The target was a DUF4180 domain-containing protein from Bacteroidota.

Target sequence: MEIQFEFYENGETKVAELLSRTLIHSAAEMLDIMMGAYYQGASSLIIHQGHLSGSFFDLKTGVAGDILQKFSTYRMRLAIIGKFDNFSSKSLADFIRESNKFGRINFCGNIEEARLALSK

Starting minibinder sequence: SKDEEFREALRILMKKEKLRFLLTPHFMMLDNAKSLEESLKIAEEFEAEMIKNAESEEIKKTIKKFFKLLVEGVREEYAKNQ

Structure prediction before any mutation:
Amino acid sequence: MEIQFEFYENGETKVAELLSRTLIHSAAEMLDIMMGAYYQGASSLIIHQGHLSGSFFDLKTGVAGDILQKFSTYRMRLAIIGKFDNFSSKSLADFIRESNKFGRINFCGNIEEARLALSK
Amino acid sequence: SKDEEFREALRILMKKEKLRFLLTPHFMMLDNAKSLEESLKIAEEFEAEMIKNAESEEIKKTIKKFFKLLVEGVREEYAKNQ
Repeated sequence: MEIQFEFYENGETKVAELLSRTLIHSAAEMLDIMMGAYYQGASSLIIHQGHLSGSFFDLKTGVAGDILQKFSTYRMRLAIIGKFDNFSSKSLADFIRESNKFGRINFCGNIEEARLALSK
Repeated sequence: SKDEEFREALRILMKKEKLRFLLTPHFMMLDNAKSLEESLKIAEEFEAEMIKNAESEEIKKTIKKFFKLLVEGVREEYAKNQ
């Protein structure tokens, strides 16, 4: 399937937002997307929570761990847009805050927040 | 405070590459959990996996403290909803 991005200039960085409506089920699929953005000059990728299959984060598949390691290896930053602004748990809020401060994987509520997080 | 102890433990674990890669899937699965029972099972499974990946007894102690505080918070949140 054709992978399609929208590109943004975030200060000195180039950011790719995934526009395709496919579900990402495997490390190979995510790697193709990541590398597609990378070879078009992006240093950051934005995806939406809906792009991720329900099993993407399942511990037993190992998919999320493999992918997160690849982002670290290529020094690419990721932002995931989803519904993270209604959680009631302090621990989840603390995790998101710390992860967004670390900056490799960012959890955002909308495109404006994602672009801001990735401009740092 | 307990909140500060939790945050400190989290920061320590975030610095350990293998543990950091487990925290994201852990919290995303917790975000999708629909019950206290499901949340506790997720926490138990990830604690066991993080213990396997701990490089020292000091890190294992930090993992156990982290999950103790996490579970206390999860139970408090569900208690509010009766």

All structures and binding effects were computed rather than measured.

With D31N and L70S, the binder was predicted to form its complex about as readily as the baseline, the best design so far and here the starting sequence. In binder helix 2, Asn31 kept the contact of Asp31 with target Leu92 and added a backbone hydrogen bond with target Asn86. Position 70 in helix 4 only grazed target Ser91 as either leucine or serine. Neither substitution was retained.

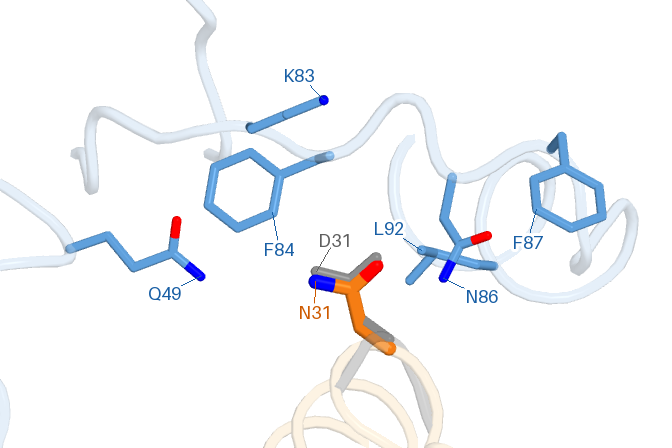
D31N near target Asn86 and Leu92, with the old side chain in gray, the new one in orange and target residues in blue. The close-ups each come from a single predicted structure, whose polar contacts are dashed; the text counts only contacts that most of the models share.

Carrying D31N and G73E, the binder was predicted to bind better than the baseline. Asn31 lay against target Phe84 and Leu92 and hydrogen-bonded to the Lys83 backbone. In helix 4, Gly73 had made no steady contact, whereas Glu73 hydrogen-bonded to target Ser89 and Ser91 and to the backbone of Lys90 and Ser91. A carboxylate suits such a cluster of donors, and since D31N had brought no gain alongside L70S, Glu73 was the likelier cause. This mutant became the baseline.

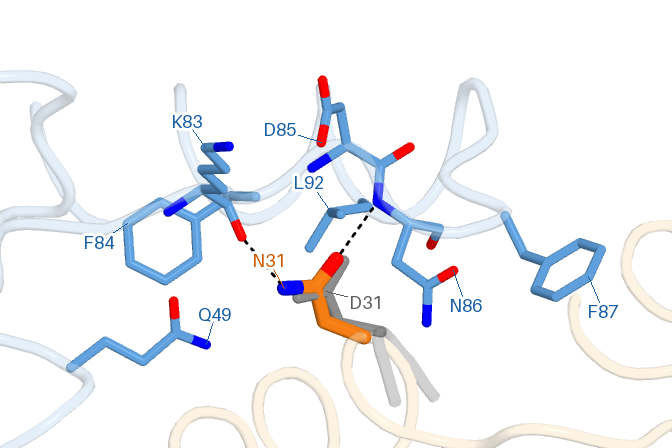
D31N near target Lys83, Phe84 and Leu92.

Swapping in F46Y and N81F gave a much weaker predicted binder. Neither position, in helices 3 and 4 respectively, touched the target steadily before or after. The binder nevertheless moved, separating its Met14 from target Phe95 and Glu98 and its Met28 from Leu52. Contacts at the substituted sites did not explain this.

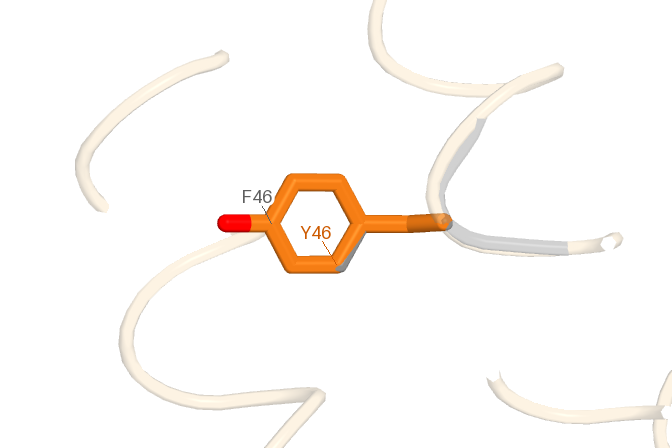
F46Y, with the old binder overlaid on the new pose and no target residue close enough to draw.

The M28Q/F46T mutant was predicted to associate far less readily than the baseline. Met28 in helix 2 had filled a hydrophobic pocket formed by target Leu52, Phe57, Ile80 and Phe107, but Gln28 reached only the phenylalanines. Thr46 picked up target Leu59, and the binder changed position. A polar amide probably suited the pocket poorly.

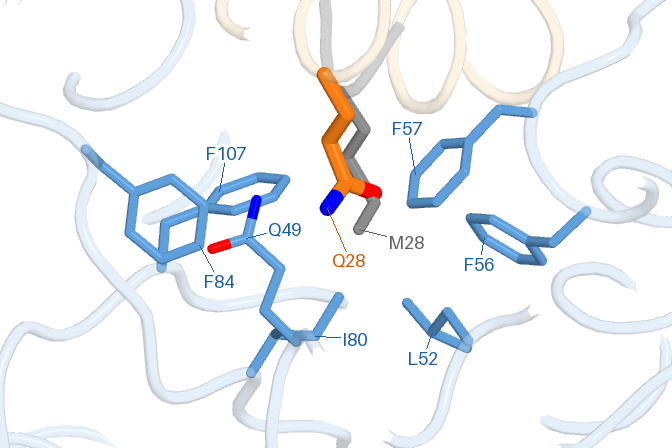
M28Q among target Leu52, Phe57, Ile80 and Phe107.

With R7Y and E17Q included, the binder was expected to fall far short of the baseline. Arg7 in helix 1 had formed a salt bridge with target Asp94, and Glu17 in helix 2 had hydrogen-bonded to target Gln69 and Ser72. The mutant could not be placed reliably on the target, so the fate of these interactions was unknown.

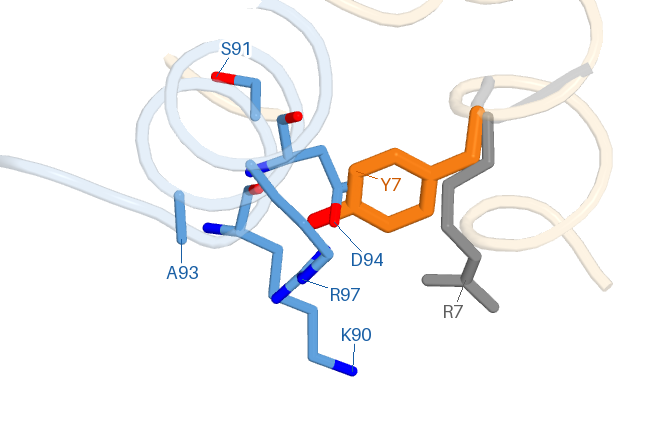
R7Y, overlaid on the baseline pose, near target Lys90, Asp94 and Arg97.

When the binder underwent F27E and E49K, its complex was predicted to form far less readily. Phe27 in helix 2 had rested against target Ser91, Leu92 and Phe95, while Glu49 in helix 3 had only brushed target Gly62. No dependable binding mode emerged, plausibly because a charge had replaced a ring on a largely nonpolar patch.

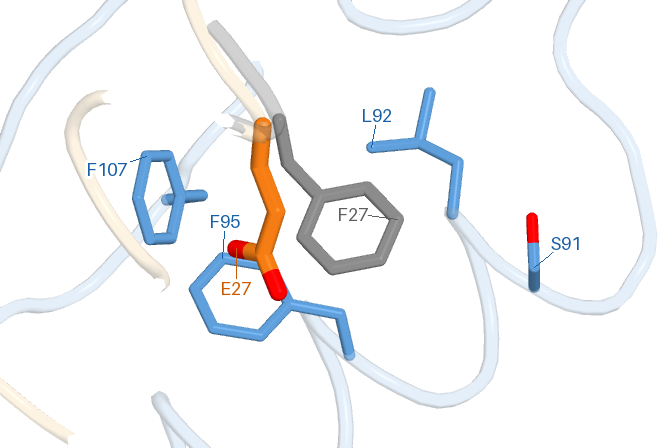
F27E, overlaid on the baseline pose, near target Ser91, Leu92 and Phe95.

Carrying F27L and A33V, the binder was predicted to bind far worse than the baseline. Its placement was uncertain, although Ala33, in a binder loop, had made no steady target contact. Leucine preserved hydrophobicity at position 27, which suggested that the size or flat shape of phenylalanine also mattered. An effect of Val33 on the loop could not be excluded.

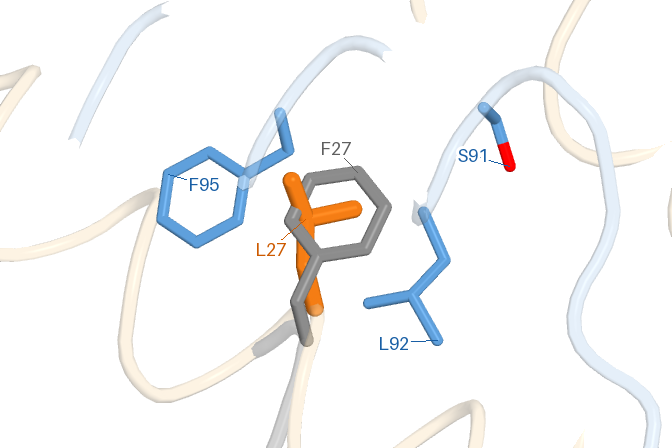
F27L, overlaid on the baseline pose, beside target Ser91, Leu92 and Phe95.

Introducing K18E and M28F produced a much weaker predicted binder. In helix 2, Glu18 lost the marginal contact of Lys18 with target Gln69. Phe28 kept the partners of Met28 and added target Gln49 and Phe84, so the contacts alone did not explain the decline. The rigid ring may have fitted less well than flexible methionine, or the charge reversal may have been costly.

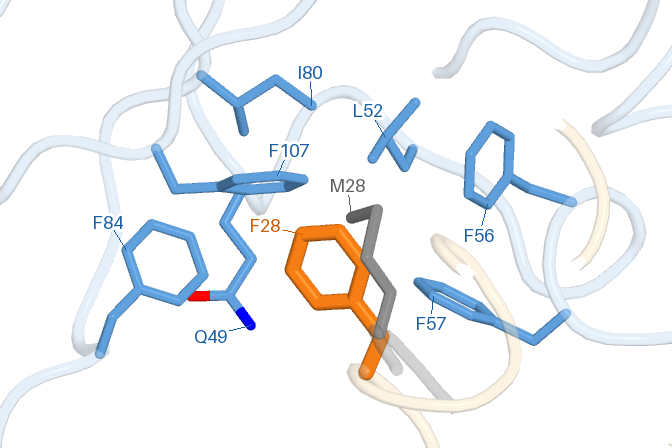
M28F among target Gln49, Leu52, Phe57, Ile80, Phe84 and Phe107.

The R7Q/P25E mutant was predicted to associate more readily than the baseline. Gln7 replaced the salt bridge to target Asp94 with a hydrogen bond. In helix 2, Glu25 kept the contact of Pro25 with target Ala64 and extended to Leu59. Binder Thr24 moved from target Phe107 to Phe95, while binder Leu23 lost Phe95 and Met28 lost Leu52. Removing proline may have relaxed the helix, although neither substitution was tested alone. Both were carried forward.

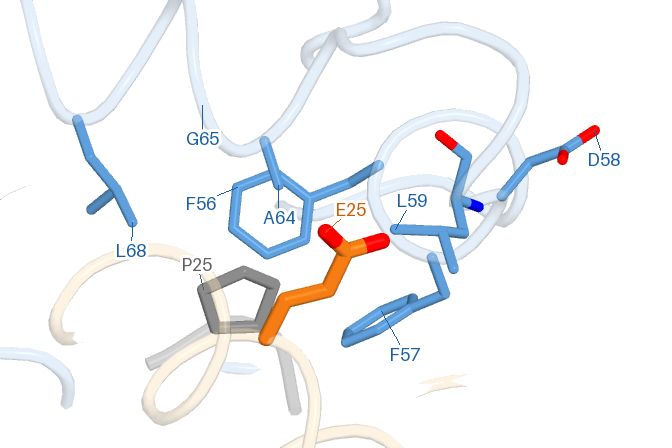
P25E near target Phe57, Leu59 and Ala64.

With E25Q and L30Y present, the binder was expected to underperform the baseline by a wide margin. Gln25 kept target Ala64 but lost Leu59, and Tyr30, replacing a helix 2 leucine with no steady contact, merely skimmed target Ser89 and Ser91. Binder Asp3, Arg11 and Arg20 lost their interactions with target Lys90, Glu98 and Phe102, respectively. Either the missing charge or the added bulk could have disturbed the fit.

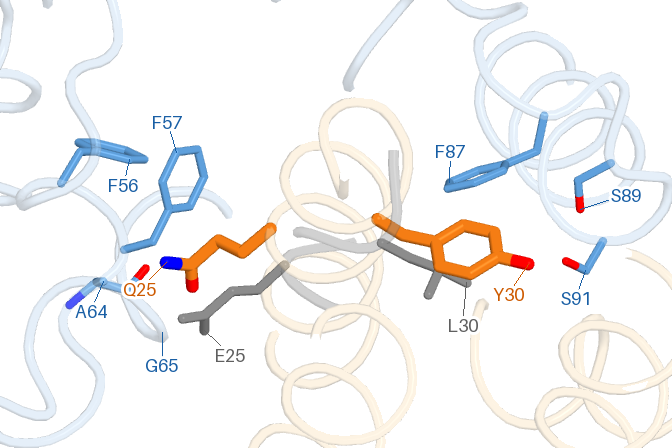
E25Q and L30Y with target Phe57, Ala64, Ser89 and Ser91.

After M29R and F46H, the complex was predicted to form more readily. Arg29 in helix 2 lay against target Phe57 as methionine had, an arrangement that can permit a cation–π interaction. Position 46 exchanged target Leu59, which Phe46 contacted in this baseline, for the more polar Thr61. Binder Glu45 gained a hydrogen bond to Thr61, and binder Phe21 reached target Arg104. The individual contributions were unresolved, and the pair entered the baseline.

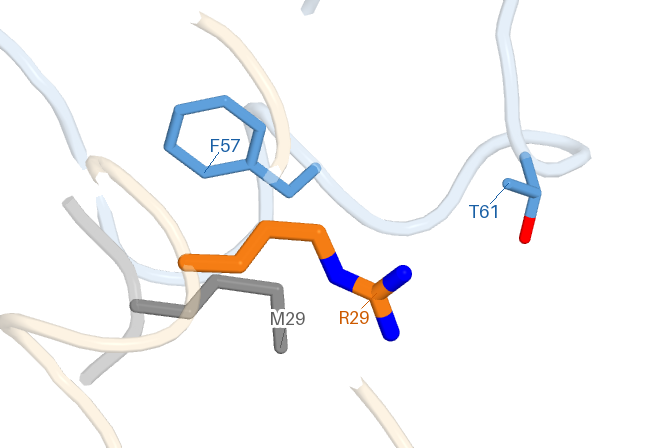
M29R near target Phe57 and Thr61.

Carrying L10F and E73W, the binder was predicted to bind far worse than the baseline. Leu10 in helix 1 had nestled against target Asp94, Phe95 and Glu98, and Glu73 had hydrogen-bonded to target Ser91. No reliable complex was obtained. Phenylalanine may have crowded the first site, and tryptophan lacked the acceptor atoms used at the second.

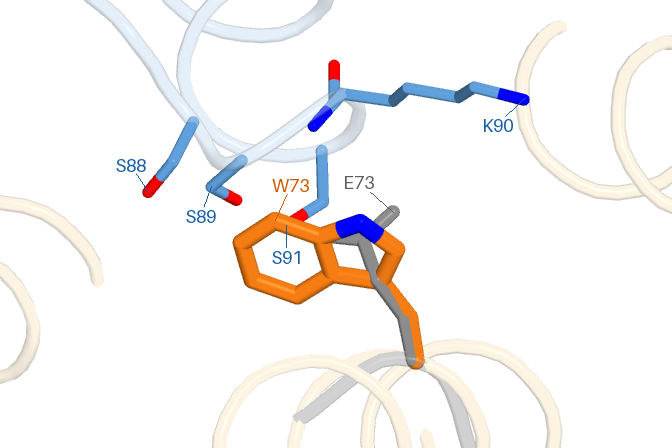
E73W, overlaid on the baseline pose, near target Ser89, Lys90 and Ser91.

Swapping in F6W and E17P left a much weaker predicted binder. In helix 1, Trp6 stayed against target Ser91 and hydrogen-bonded to Asp94, where Phe6 had simply leaned on both. Pro17 lost the hydrogen bonds of Glu17 to target Gln69 and Ser72 and may have distorted helix 2. Binder Phe21 also lost target Arg104, and binder Asp3 came close to the like-charged Asp94.

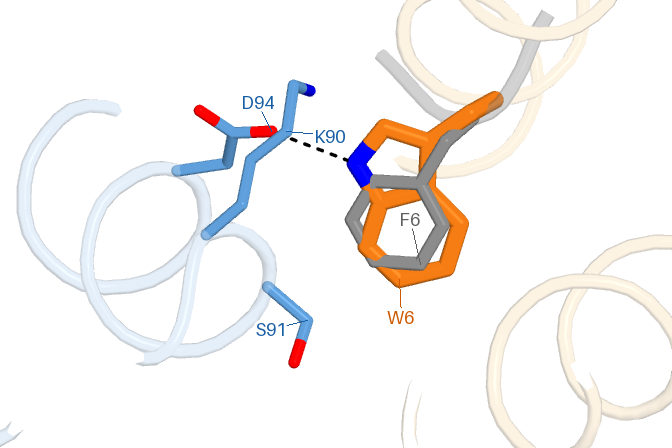
F6W near target Lys90, Ser91 and Asp94.

The L10R/E77D mutant was predicted to associate far less readily than the baseline. Its position on the target was unresolved. Glu77 in helix 4 had been peripheral, only grazing target Ser88 and Ser89, so the loss of Leu10 was the likelier cause. Despite the nearby target Asp94 and Glu98, that site appeared to favor a compact nonpolar side chain against Phe95.

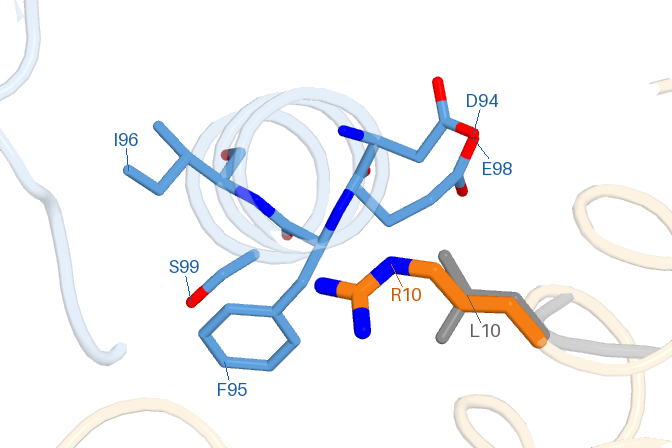
L10R, overlaid on the baseline pose, near target Asp94, Phe95 and Glu98.

With E25S and E73D included, the binder was expected to underperform the baseline. In this baseline, Glu25 hydrogen-bonded to the backbone of target Gly62 and Gly65, whereas Ser25 only touched Phe57. Asp73 still hydrogen-bonded to target Ser91, and also to Ser89 and the Lys90 backbone, which pointed to position 25 as the likelier liability. Binder Gln7 and Glu17 lost hydrogen bonds to target Asp94 and Gln69, respectively, although binder Met28 gained Phe84.

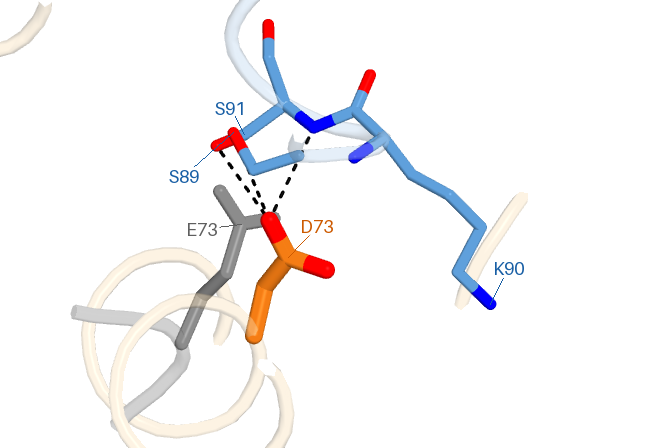
E73D near target Ser89, Lys90 and Ser91.

When the binder underwent Q7E and F21Q, its complex was predicted to form far less readily. Glu7 made a salt bridge with target Lys90 but faced the like charge of Asp94, and binder Asp3 lost its own bridge to Lys90. Phe21 in helix 2 had spanned target Gly65, Leu68, Gln69, Ser72, Arg104 and Ile105, of which Gln21 kept only Leu68. Both repulsion and lost packing probably contributed.

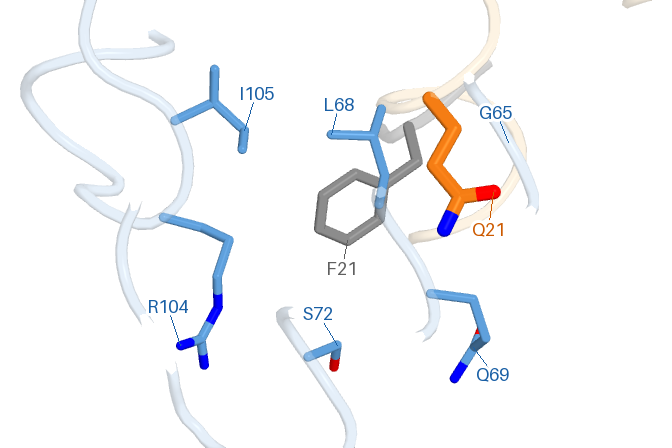
F21Q among target Gly65, Leu68, Gln69, Ser72, Arg104 and Ile105.

Carrying T24V and E77H, the binder was predicted to bind far worse than the baseline. Val24 touched target Phe95 as Thr24 had, and His77 moved onto target Phe87. The binder settled differently, however: its Asp3 lost target Lys90, and its Phe6 and Gln7 lost interactions with Asp94. The local contacts did not reveal which substitution drove the movement.

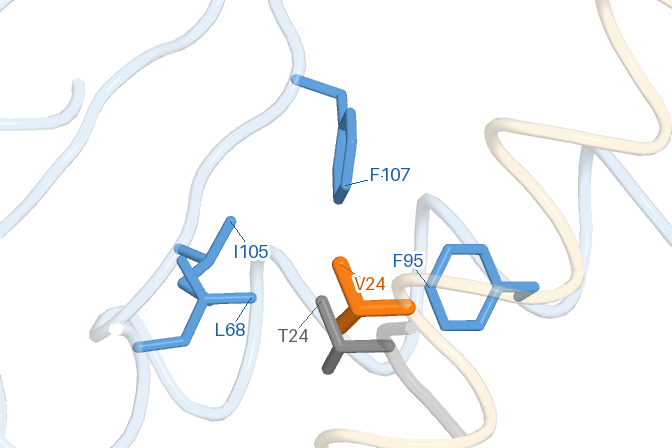
T24V near target Leu68, Phe95, Ile105 and Phe107.

Introducing R20K and F21A yielded a much weaker predicted binder. Arg20 in helix 2 had lain against target Phe102, next to the broad footprint of binder Phe21, and the mutant had no well-defined placement. Lysine preserved the charge, whereas alanine removed the entire ring. As with glutamine, this suggested that position 21 needed a large hydrophobic group.

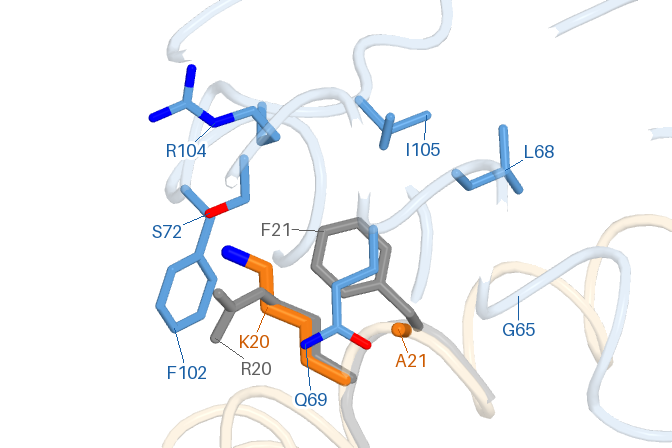
F21A and R20K, overlaid on the baseline pose, near target Leu68, Gln69, Phe102 and Arg104.

The R11H/E25N mutant was predicted to associate far less readily than the baseline. In helix 1, His11 kept the contact of Arg11 with target Glu98 and added a hydrogen bond. Asn25 touched only target Phe57, losing the bonds to the Gly62 and Gly65 backbone, and binder Glu17 detached from target Gln69 and Ser72. Glutamine, serine and asparagine at position 25 had all accompanied declines, consistent with a preference for a carboxylate, though none was tested alone.

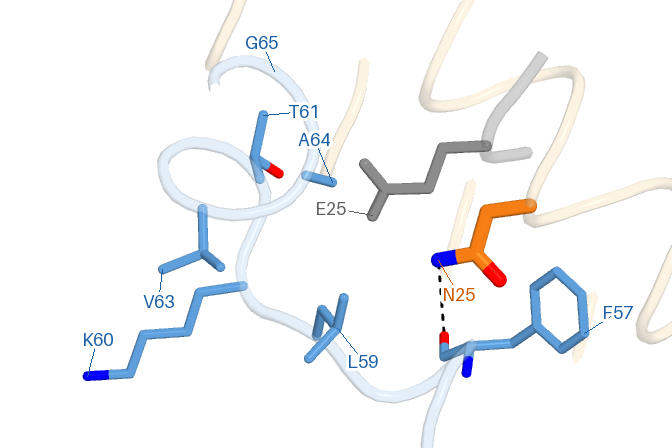
E25N near target Phe57, Thr61, Ala64 and Gly65.

The best design overall was the baseline reached with M29R and F46H, which also carried R7Q, P25E, D31N and G73E. It was predicted to bind far better than the starting design, with a confidently modelled interface.

Final sequence: SKDEEFQEALRILMKKEKLRFLLTEHFMRLNNAKSLEESLKIAEEHEAEMIKNAESEEIKKTIKKFFKLLVEEVREEYAKNQ

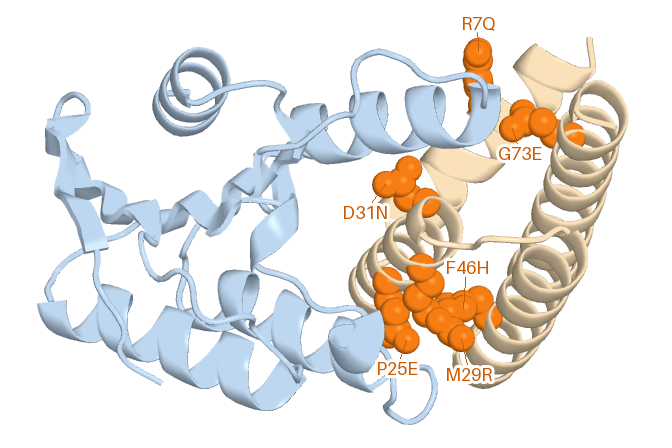
The final complex, with the target in pale blue, the binder in pale orange and side chains that differ from the start as orange spheres.

The predictions favored a hydrophobic core supplied by binder helices 1 and 2. It comprised phenylalanine at position 21 against target Leu68 and Ile105, phenylalanine at 27 against Leu92 and Phe95, flexible methionine at 28 against Phe57, Ile80 and Phe107, and Leu10 and Met14 over Phe95.

Around this core, they favored hydrogen-bond acceptors on the binder: Glu25 at the target Gly62 and Gly65 backbone, Glu73 at Ser91, and Glu17 at Gln69 and Ser72. Neutral Gln7 suited target Asp94, while binder Arg29 and His46 were accommodated at Phe57 and Thr61. Binder Asp3 and Lys18 formed salt bridges with target Lys90 and Asp66, respectively.

The predictions disfavored polar or charged replacements in the core, smaller side chains at binder positions 21 and 27, rings at 10 and 28, proline at 17, loss of the carboxylate at 25, and an acid facing target Asp94. Because substitutions were made in pairs, these preferences remained inferences, and additional contacts alone did not ensure better predicted binding.